How can a binder hold a surface where oily side chains, which favor burial, sit beside polar groups that need water or a hydrogen-bond partner? That was the problem posed to a nanobody by this site on a GNAT-family acetyltransferase from Staphylococcus aureus. All the structures and outcomes here were computed from predicted interfaces, and none was measured.

The target: MENIEHNYLNNGGQFWLAINNHQNIVGTIGLIRLDNNMSALKKMFVDKGYRNLKIGKKLLDKVIMTCKEQNIDGIYLGTIDKFISAQYFYSNNGFREIKRGDLPSSFPKLDVDNRFYYRNLKD

The starting nanobody: QVQLQESGGGLVQAGGSLRLSCTTSGFISELDTISWFRQAPGEEREFVGAILLLVDKTDYADSVKGRFTISRDNAKNTFYLQMNSLKTEDTAVYYCAKAPRLTLSRRAEDWDYWGQGTQVTVSS

Here is the predicted structure of the unmutated complex.
């Protein structure tokens, strides 16, 4: 059983940590604010011994709940084409693929990401 | 192999400040955790604080919270422990340590790589 801890950083970033009974962090997800009430996911990690969609989905559900509470209108992210399971995970969770040119200018410059996703949170 | 080297220890009067450095050799992954422990004579190693590198989150023992701060300098492969408002109870050998995983454990047994230690002595 994993406990999910919500944290704030001094720079305005937010993090969720999935923590096992041995005080090891087995999953992370980060959220940063962008311009125009948008946001970006960063630092998504799930330990290889815990690779299943339940930990990742639990983390993402916490992010989405917080986004709605904070009136965030949408979530952007980047990943790489080698991570096929990550791509299926986001598509199965309400994200749609977008082009690099569709990213807002406030989205952090990325080095290796070549696949991009967006989830609208407005009704 | 990762090697850790502490420096900056010394003698300081109570109420004073001291900054310890932990210089790392070898690769440090953002999935690693770096910590500081201390050991007074006749006692077991005591957790002081840690930094989760992936998210830059710090954690501190209650006895030092508000007085001690962990920071890093990626350009120099160096981690710092800033110690302010020092007390005689802070007298100890200070160690930096590394776990090759993200962890919140405060048990010395759960940390894999250790420095040699640096002596901090706080006089009244």
């Amino acid at each position: 059983m994993e406990n999910i801890e919500h944290n704030y950083l001094n720079n305005g970033g937010q993090f969720w940590l999935a923590i096992n009974n041995h005080q090891n962090i087995v999953g992370t997800i980060g959220l940063i604010r962008l311009d125009n009430n948008m946001s970006a996911l960063k630092k998504m990690f799930v330990d290889k011994g815990y690779r299943n969609l339940k930990i990742g989905k639990k983390l993402l559900d916490k992010v989405i709940m917080t986004c709605k509470e904070q009136n965030i209108d949408g979530i952007y992210l980047g990943t790489i084409d080698k991570f096929i399971s990550a791509q299926y995970f986001y598509s199965n969770n309400g994200f749609r693929e977008i082009k690099r040119g569709d990213l807002p200018s406030s989205f952090p410059k990325l080095d290796v990401d070549n696949r991009f996703y967006y989830r609208n949170l407005k009704d | 192999q990762v090697q850790l080297q502490e420096s900056g220890g010394g003698l300081v009067q109570a109420g004073g400040s001291l900054r310890l450095s932990c210089t790392t050799s070898g690769f440090i992954s953002e999935l690693d955790t770096i910590s500081w422990f201390r050991q007074a004579p006749g006692e077991e190693r005591e957790f002081v604080g840690a930094i989760l590198l992936l998210v830059d989150k710090t954690d501190y023992a209650d006895s030092v919270k508000g007085r001690f701060t962990i920071s890093r300098d990626n350009a120099k492969n160096t981690f710092y422990l800033q110690m302010n408002s020092l007390k005689t109870e802070d007298t100890a050998v200070y160690y930096c340590a590394k776990a090759p995983r993200l962890t919140l454990s405060r048990r010395a047994e759960d940390w894999d790589y250790w420095g040699q230690g640096t002596q901090v002595t706080v006089s009244s």

Numbering runs sequentially along each chain, without an antibody scheme. Each mutant was compared with the parent, meaning the best design so far.

## Mutant 1: L102F

We begin in the binder's CDR3, where Leu102 lay against the target's Ile25 and Phe45 and shared a backbone hydrogen bond with Ile25. Per the model, L102F probably lowered affinity sharply. No reliable pose emerged; perhaps a rigid ring fitted poorly here.

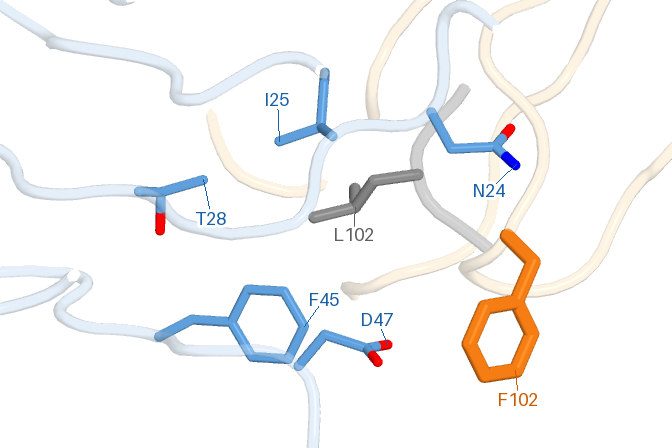
L102F overlaid on the parent's pose, old side chain gray and new orange, with target Ile25, Thr28 and Phe45 in blue. In every panel, a dashed line is a polar contact in that particular model; the text counts only contacts that most of the models share.

## Mutant 2: R101Q

Next door, the binder's Arg101 only grazed the target's Asn24. Binding was modelled for R101Q, which hurt it badly. The complex became uncertain, a loss that so faint a contact could not explain.

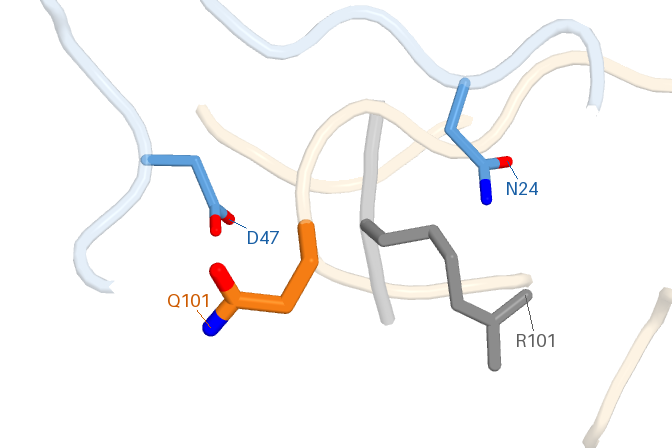
R101Q overlaid on the parent's pose, with target Asn24 and Asp47.

## Mutant 3: R101L+L104Q

This pair replaced the binder's Arg101 along with Leu104, which touched the target's Ile19 and Ile25 and bonded to its Gln23 backbone. Here's what R101L+L104Q did: it greatly lowered predicted affinity. The binder had no convincing placement, and losing the arginine might alone have caused that.

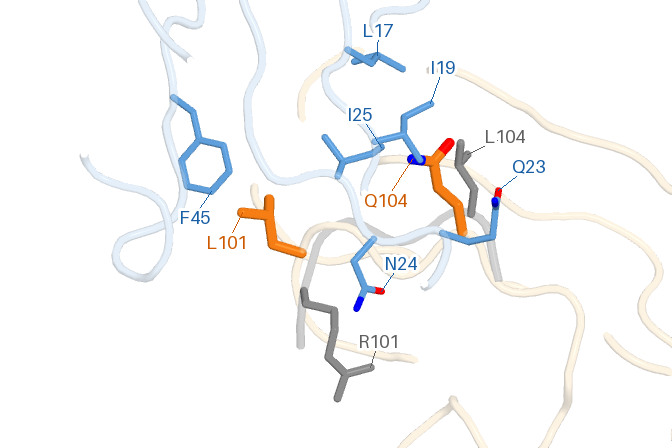
R101L+L104Q overlaid on the parent's pose, with target Ile19, Gln23, Asn24 and Ile25.

## Mutant 4: V55L

Over in CDR2, Val55 rested on the target's Phe15. Relative to the parent, V55L strengthened the predicted association. Leucine kept that contact and added the target's Leu17, suggesting that its extra reach covered more oily surface. This became the parent.

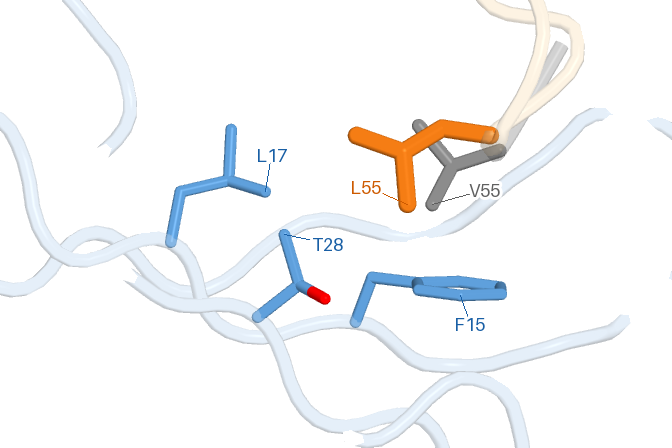
V55L with target Phe15, Leu17 and Thr28.

## Mutant 5: L104V

This change shortened the binder's Leu104, which sat against the target's Ile19 and Ile25. The L104V form was predicted to grip far less tightly. No dependable pose remained. Valine branches right beside the backbone, which may have disturbed the loop's bond to the target's Gln23.

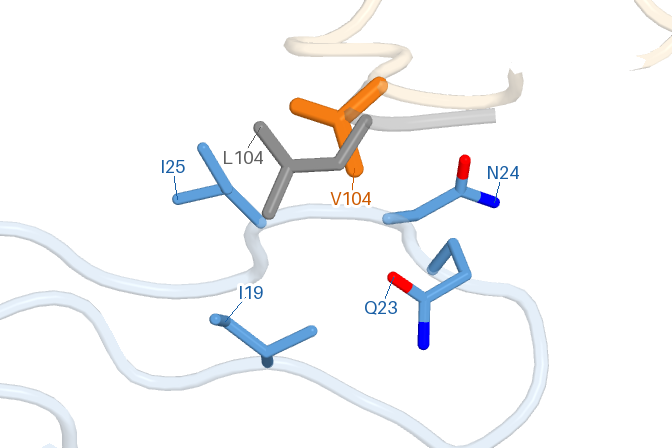
L104V overlaid on the parent's pose, with target Ile19, Gln23 and Ile25.

## Mutant 6: L54Y+L102K

The binder's Leu54 touched the target's Thr28 and Lys43, while its Leu102 met the target's Ile25 and Phe45. All told, L54Y+L102K was expected to bind far more weakly. Its placement was unresolved. Burying lysine's charge may have been costly, but neither change was tested alone.

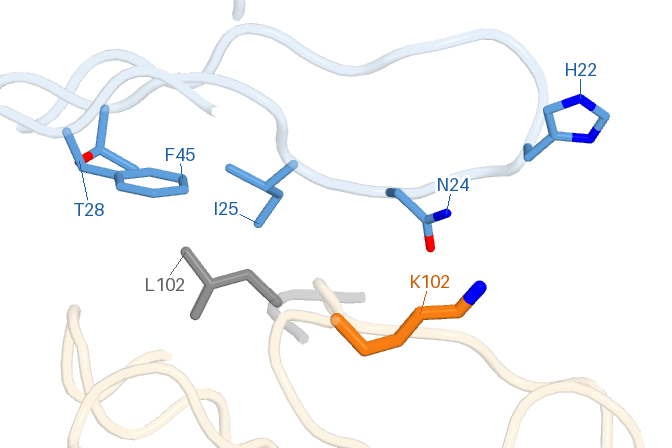
L102K overlaid on the parent's pose, with target Ile25, Thr28 and Phe45.

## Mutant 7: L102R

Now arginine replaced the binder's Leu102 beside the target's Ile25 and Phe45. Per the model, L102R probably lowered affinity. Arginine still touched Phe45, hydrogen-bonded to the Ile25 backbone and gained a salt bridge to the target's Asp47. Those bonds apparently could not repay the lost packing against Ile25, though contacts elsewhere shifted too.

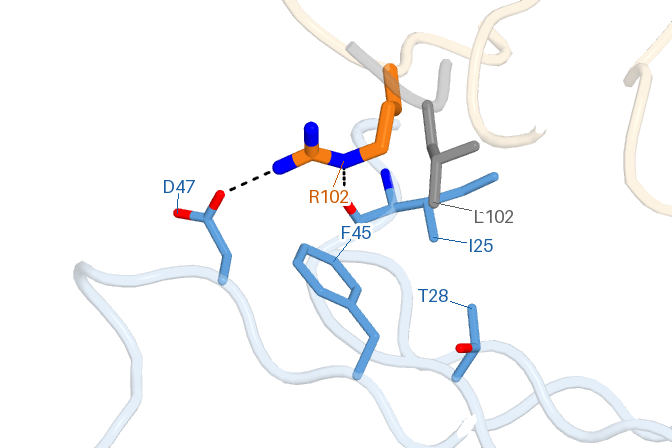
L102R with target Ile25, Phe45 and Asp47.

## Mutant 8: R101S+L102T

Small polar residues replaced the binder's Arg101, near the target's Asn24, and its Leu102, against the target's Ile25 and Phe45. Binding was computed for R101S+L102T, which hurt it severely. No trustworthy pose appeared, and either change could have been responsible.

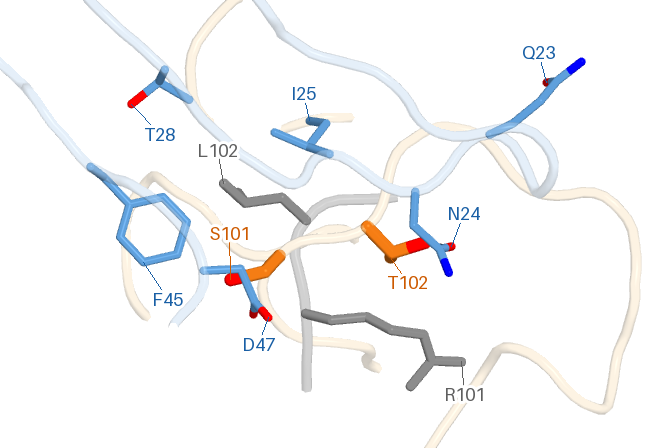
R101S+L102T with target Asn24, Ile25 and Phe45.

## Mutant 9: L104I

The binder's Leu104, against the target's Ile19 and Ile25, became its isomer. What did L104I do? It cut predicted affinity steeply, leaving no credible pose. With size and oiliness preserved, the likely culprit was the early branch that isoleucine shares with valine.

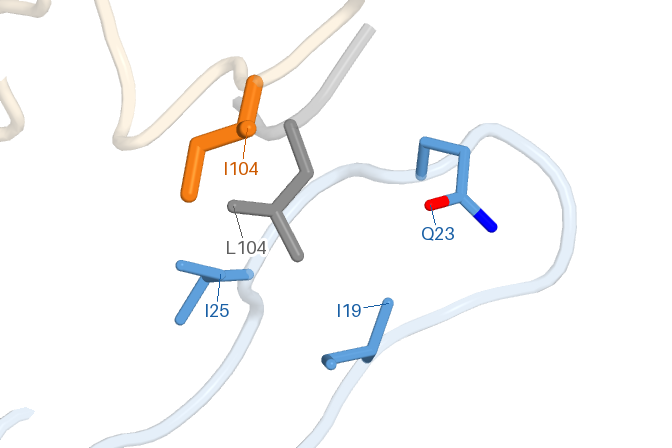
L104I overlaid on the parent's pose, with target Ile19, Gln23 and Ile25.

## Mutant 10: L102F

Phenylalanine again replaced the binder's Leu102 beside the target's Ile25 and Phe45, now with V55L present. Relative to this parent, L102F greatly weakened the modelled association. The pose was again uncertain, consistent with a poorly accommodated ring.

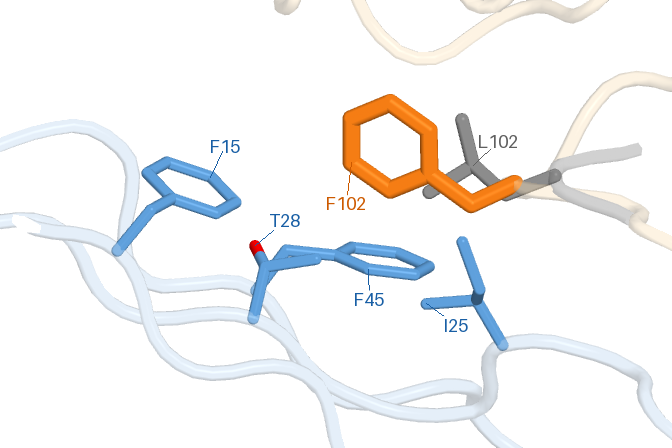
L102F with target Phe15, Ile25, Thr28 and Phe45.

## Mutant 11: L54F+L102M

Two binder leucines changed: Leu54, against the target's Thr28 and Lys43, and Leu102, against its Ile25 and Phe45. The L54F+L102M form was predicted to grip more tightly.

Phe54 lay against the target's Lys43 and Phe45, with a backbone hydrogen bond to Lys43. Met102 kept leucine's contacts and added the target's Thr28. Better combined packing plausibly outweighed two losses: the binder's Glu30 salt bridge to Lys43, and its Leu55 contact with the target's Leu17. Neither change could be credited alone, and both were carried forward.

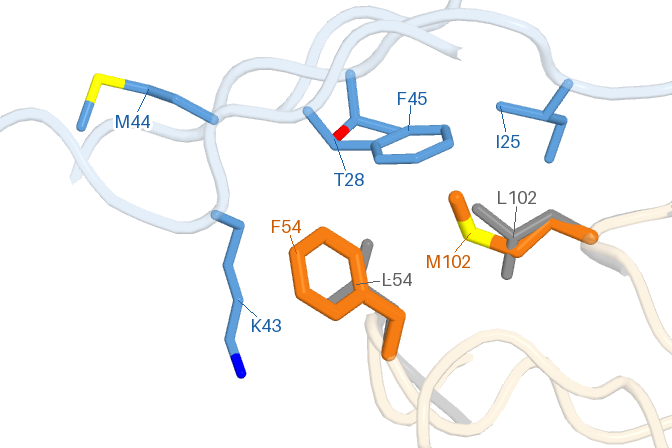
L54F+L102M with target Ile25, Thr28, Lys43 and Phe45.

## Mutant 12: S105M

In CDR3, Ser105 merely brushed the target's Gln23. All told, S105M was expected to bind about the same. Methionine touched the target's His22 and Gln23, but the binder's Thr103 lost its hydrogen bond to the Gln23 backbone, perhaps cancelling the gain. The parent stayed.

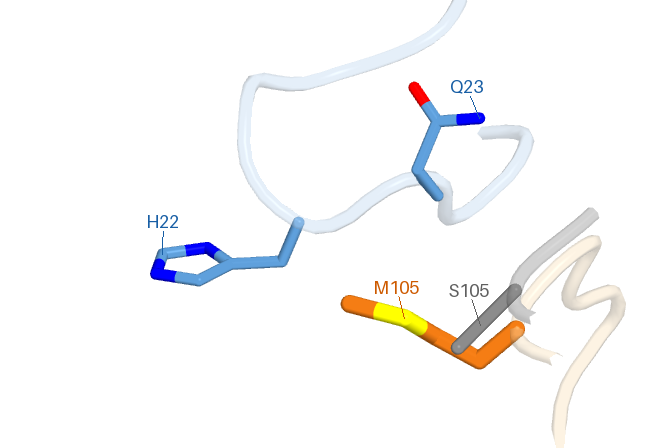
S105M with target His22 and Gln23.

## Mutant 13: K57Y

Back in CDR2, Lys57 leaned on the target's Asn7. Per the model, K57Y probably boosted affinity. Tyrosine instead met the target's Leu9 and Phe15, a nonpolar patch likely better suited to a ring than a charge. The binder's Leu55 and Thr103 also gained packing against the target's Lys43 and Asn24, respectively. This became the parent.

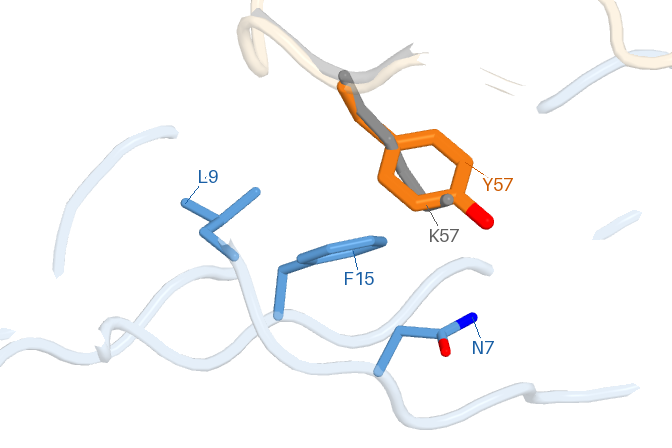
K57Y with target Asn7, Leu9 and Phe15.

## Mutant 14: L31Y+L104S

Leu31 in CDR1 touched the target's Phe45, and Leu104 in CDR3 covered the target's Ile19 and Ile25. Binding was modelled for L31Y+L104S, which neither helped nor hurt appreciably. Tyr31 stayed on Phe45, while Ser104 kept its backbone bond and traded packing for extra hydrogen bonds with the target's Gln23. The binder's Thr103 let go of the target's Asn24. Unbranched serine may have preserved the loop's shape, though its effect was not isolated. Neither change was kept.

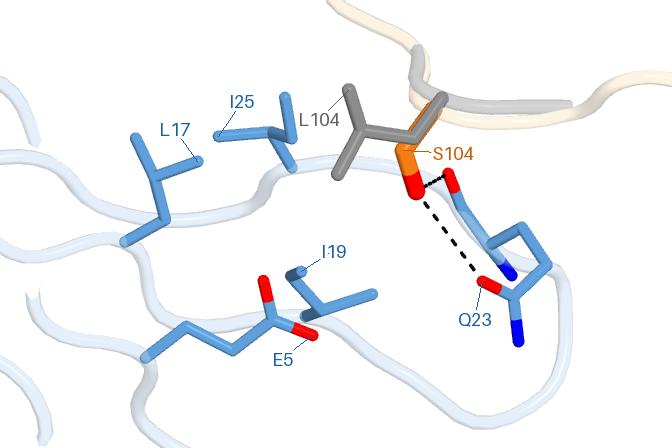
L104S with target Ile19, Gln23 and Ile25.

## Mutant 15: L55D

The binder's Leu55 now lay against the target's Phe15 and Lys43. The L55D form was predicted to grip far less tightly, and had no reliable pose. Despite the nearby lysine, stripping water from a carboxylate beside Phe15 probably cost too much.

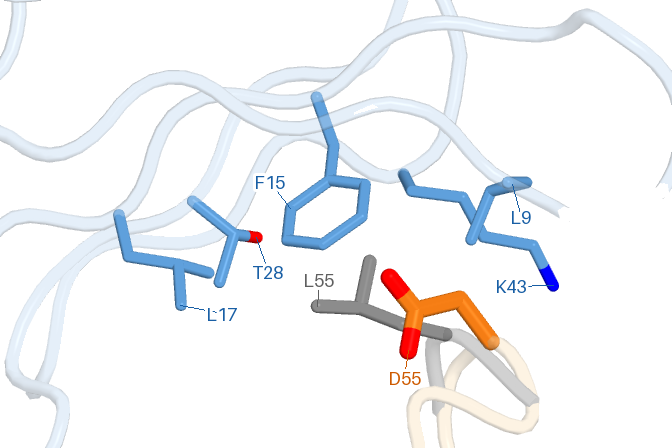
L55D overlaid on the parent's pose, with target Phe15, Leu17 and Lys43.

## Mutant 16: F54Q

The binder's Phe54 rested on the target's Lys43 and Phe45. All told, F54Q was expected to bind much more weakly. The backbone hydrogen bond to Lys43 survived while the packing vanished, suggesting that nonpolar contact was this position's main contribution.

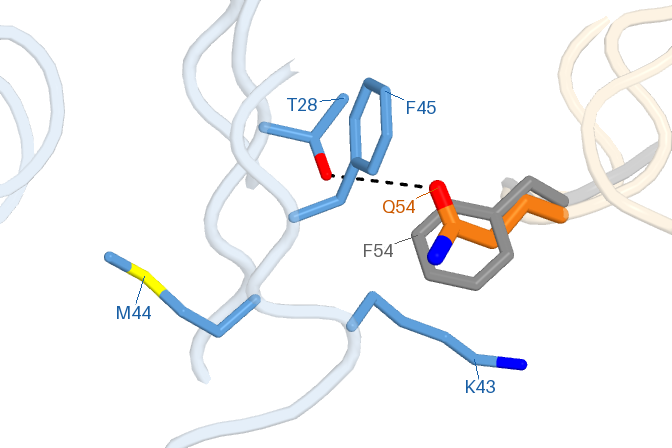
F54Q with target Lys43, Met44 and Phe45.

## Mutant 17: Y57L+M102Y

The binder's Tyr57 covered the target's Leu9 and Phe15, and its Met102 met the target's Ile25, Thr28 and Phe45. Here's what Y57L+M102Y did: it lowered predicted affinity drastically. The unresolved pose echoed the earlier rings at 102, although losing Tyr57 may also have mattered.

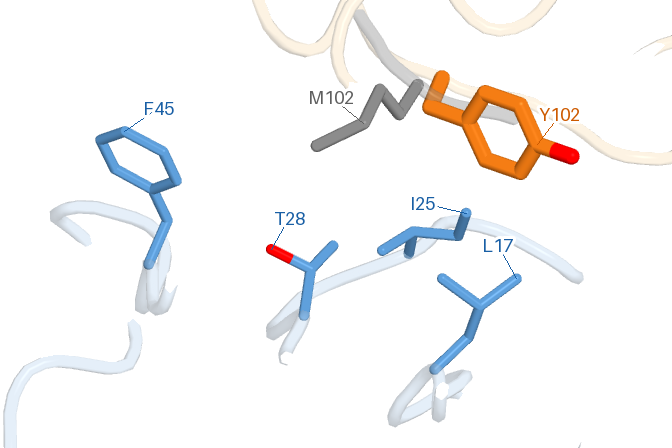
M102Y with target Ile25, Thr28 and Phe45.

## What the predictions favored

The best design carried L54F+V55L+K57Y+L102M and was predicted to bind far better than the start, with a confidently modelled interface.

Its sequence: QVQLQESGGGLVQAGGSLRLSCTTSGFISELDTISWFRQAPGEEREFVGAILLFLDYTDYADSVKGRFTISRDNAKNTFYLQMNSLKTEDTAVYYCAKAPRMTLSRRAEDWDYWGQGTQVTVSS

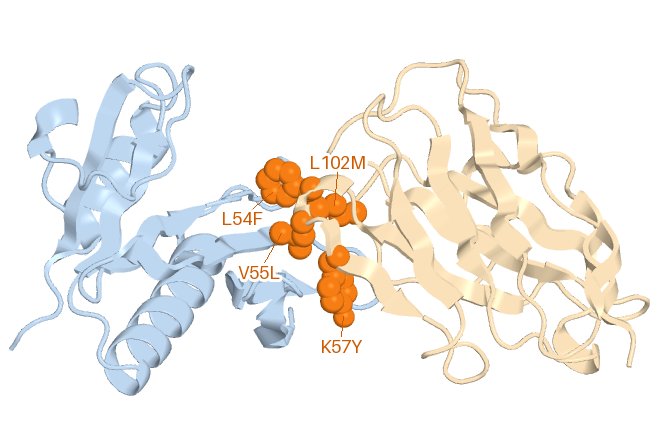
The whole final complex, target pale blue and binder pale orange, with side chains that differ from the start as orange spheres.

In CDR2, the predictions favored substantial nonpolar or aromatic side chains: Phe54 against the target's Lys43 and Phe45, Leu55 against its Phe15 and Lys43, and Tyr57 over its Leu9 and Phe15. The binder's Leu31 and Leu52 added packing on the target's Phe45 and Ile25.

In CDR3, they favored hydrogen bonds from positions 102 to 104 to the target's loop from Gln23 to Ile25. Position 102 suited a flexible, oily chain, leucine or methionine. Position 104 suited leucine, although serine was tolerated alongside L31Y. Arg101 seemed worth keeping despite its scant contact.

The binder changes to avoid, by these predictions, were rings or positive charge at 102, valine or isoleucine at 104, and polar replacements such as glutamine at 54 or aspartate at 55.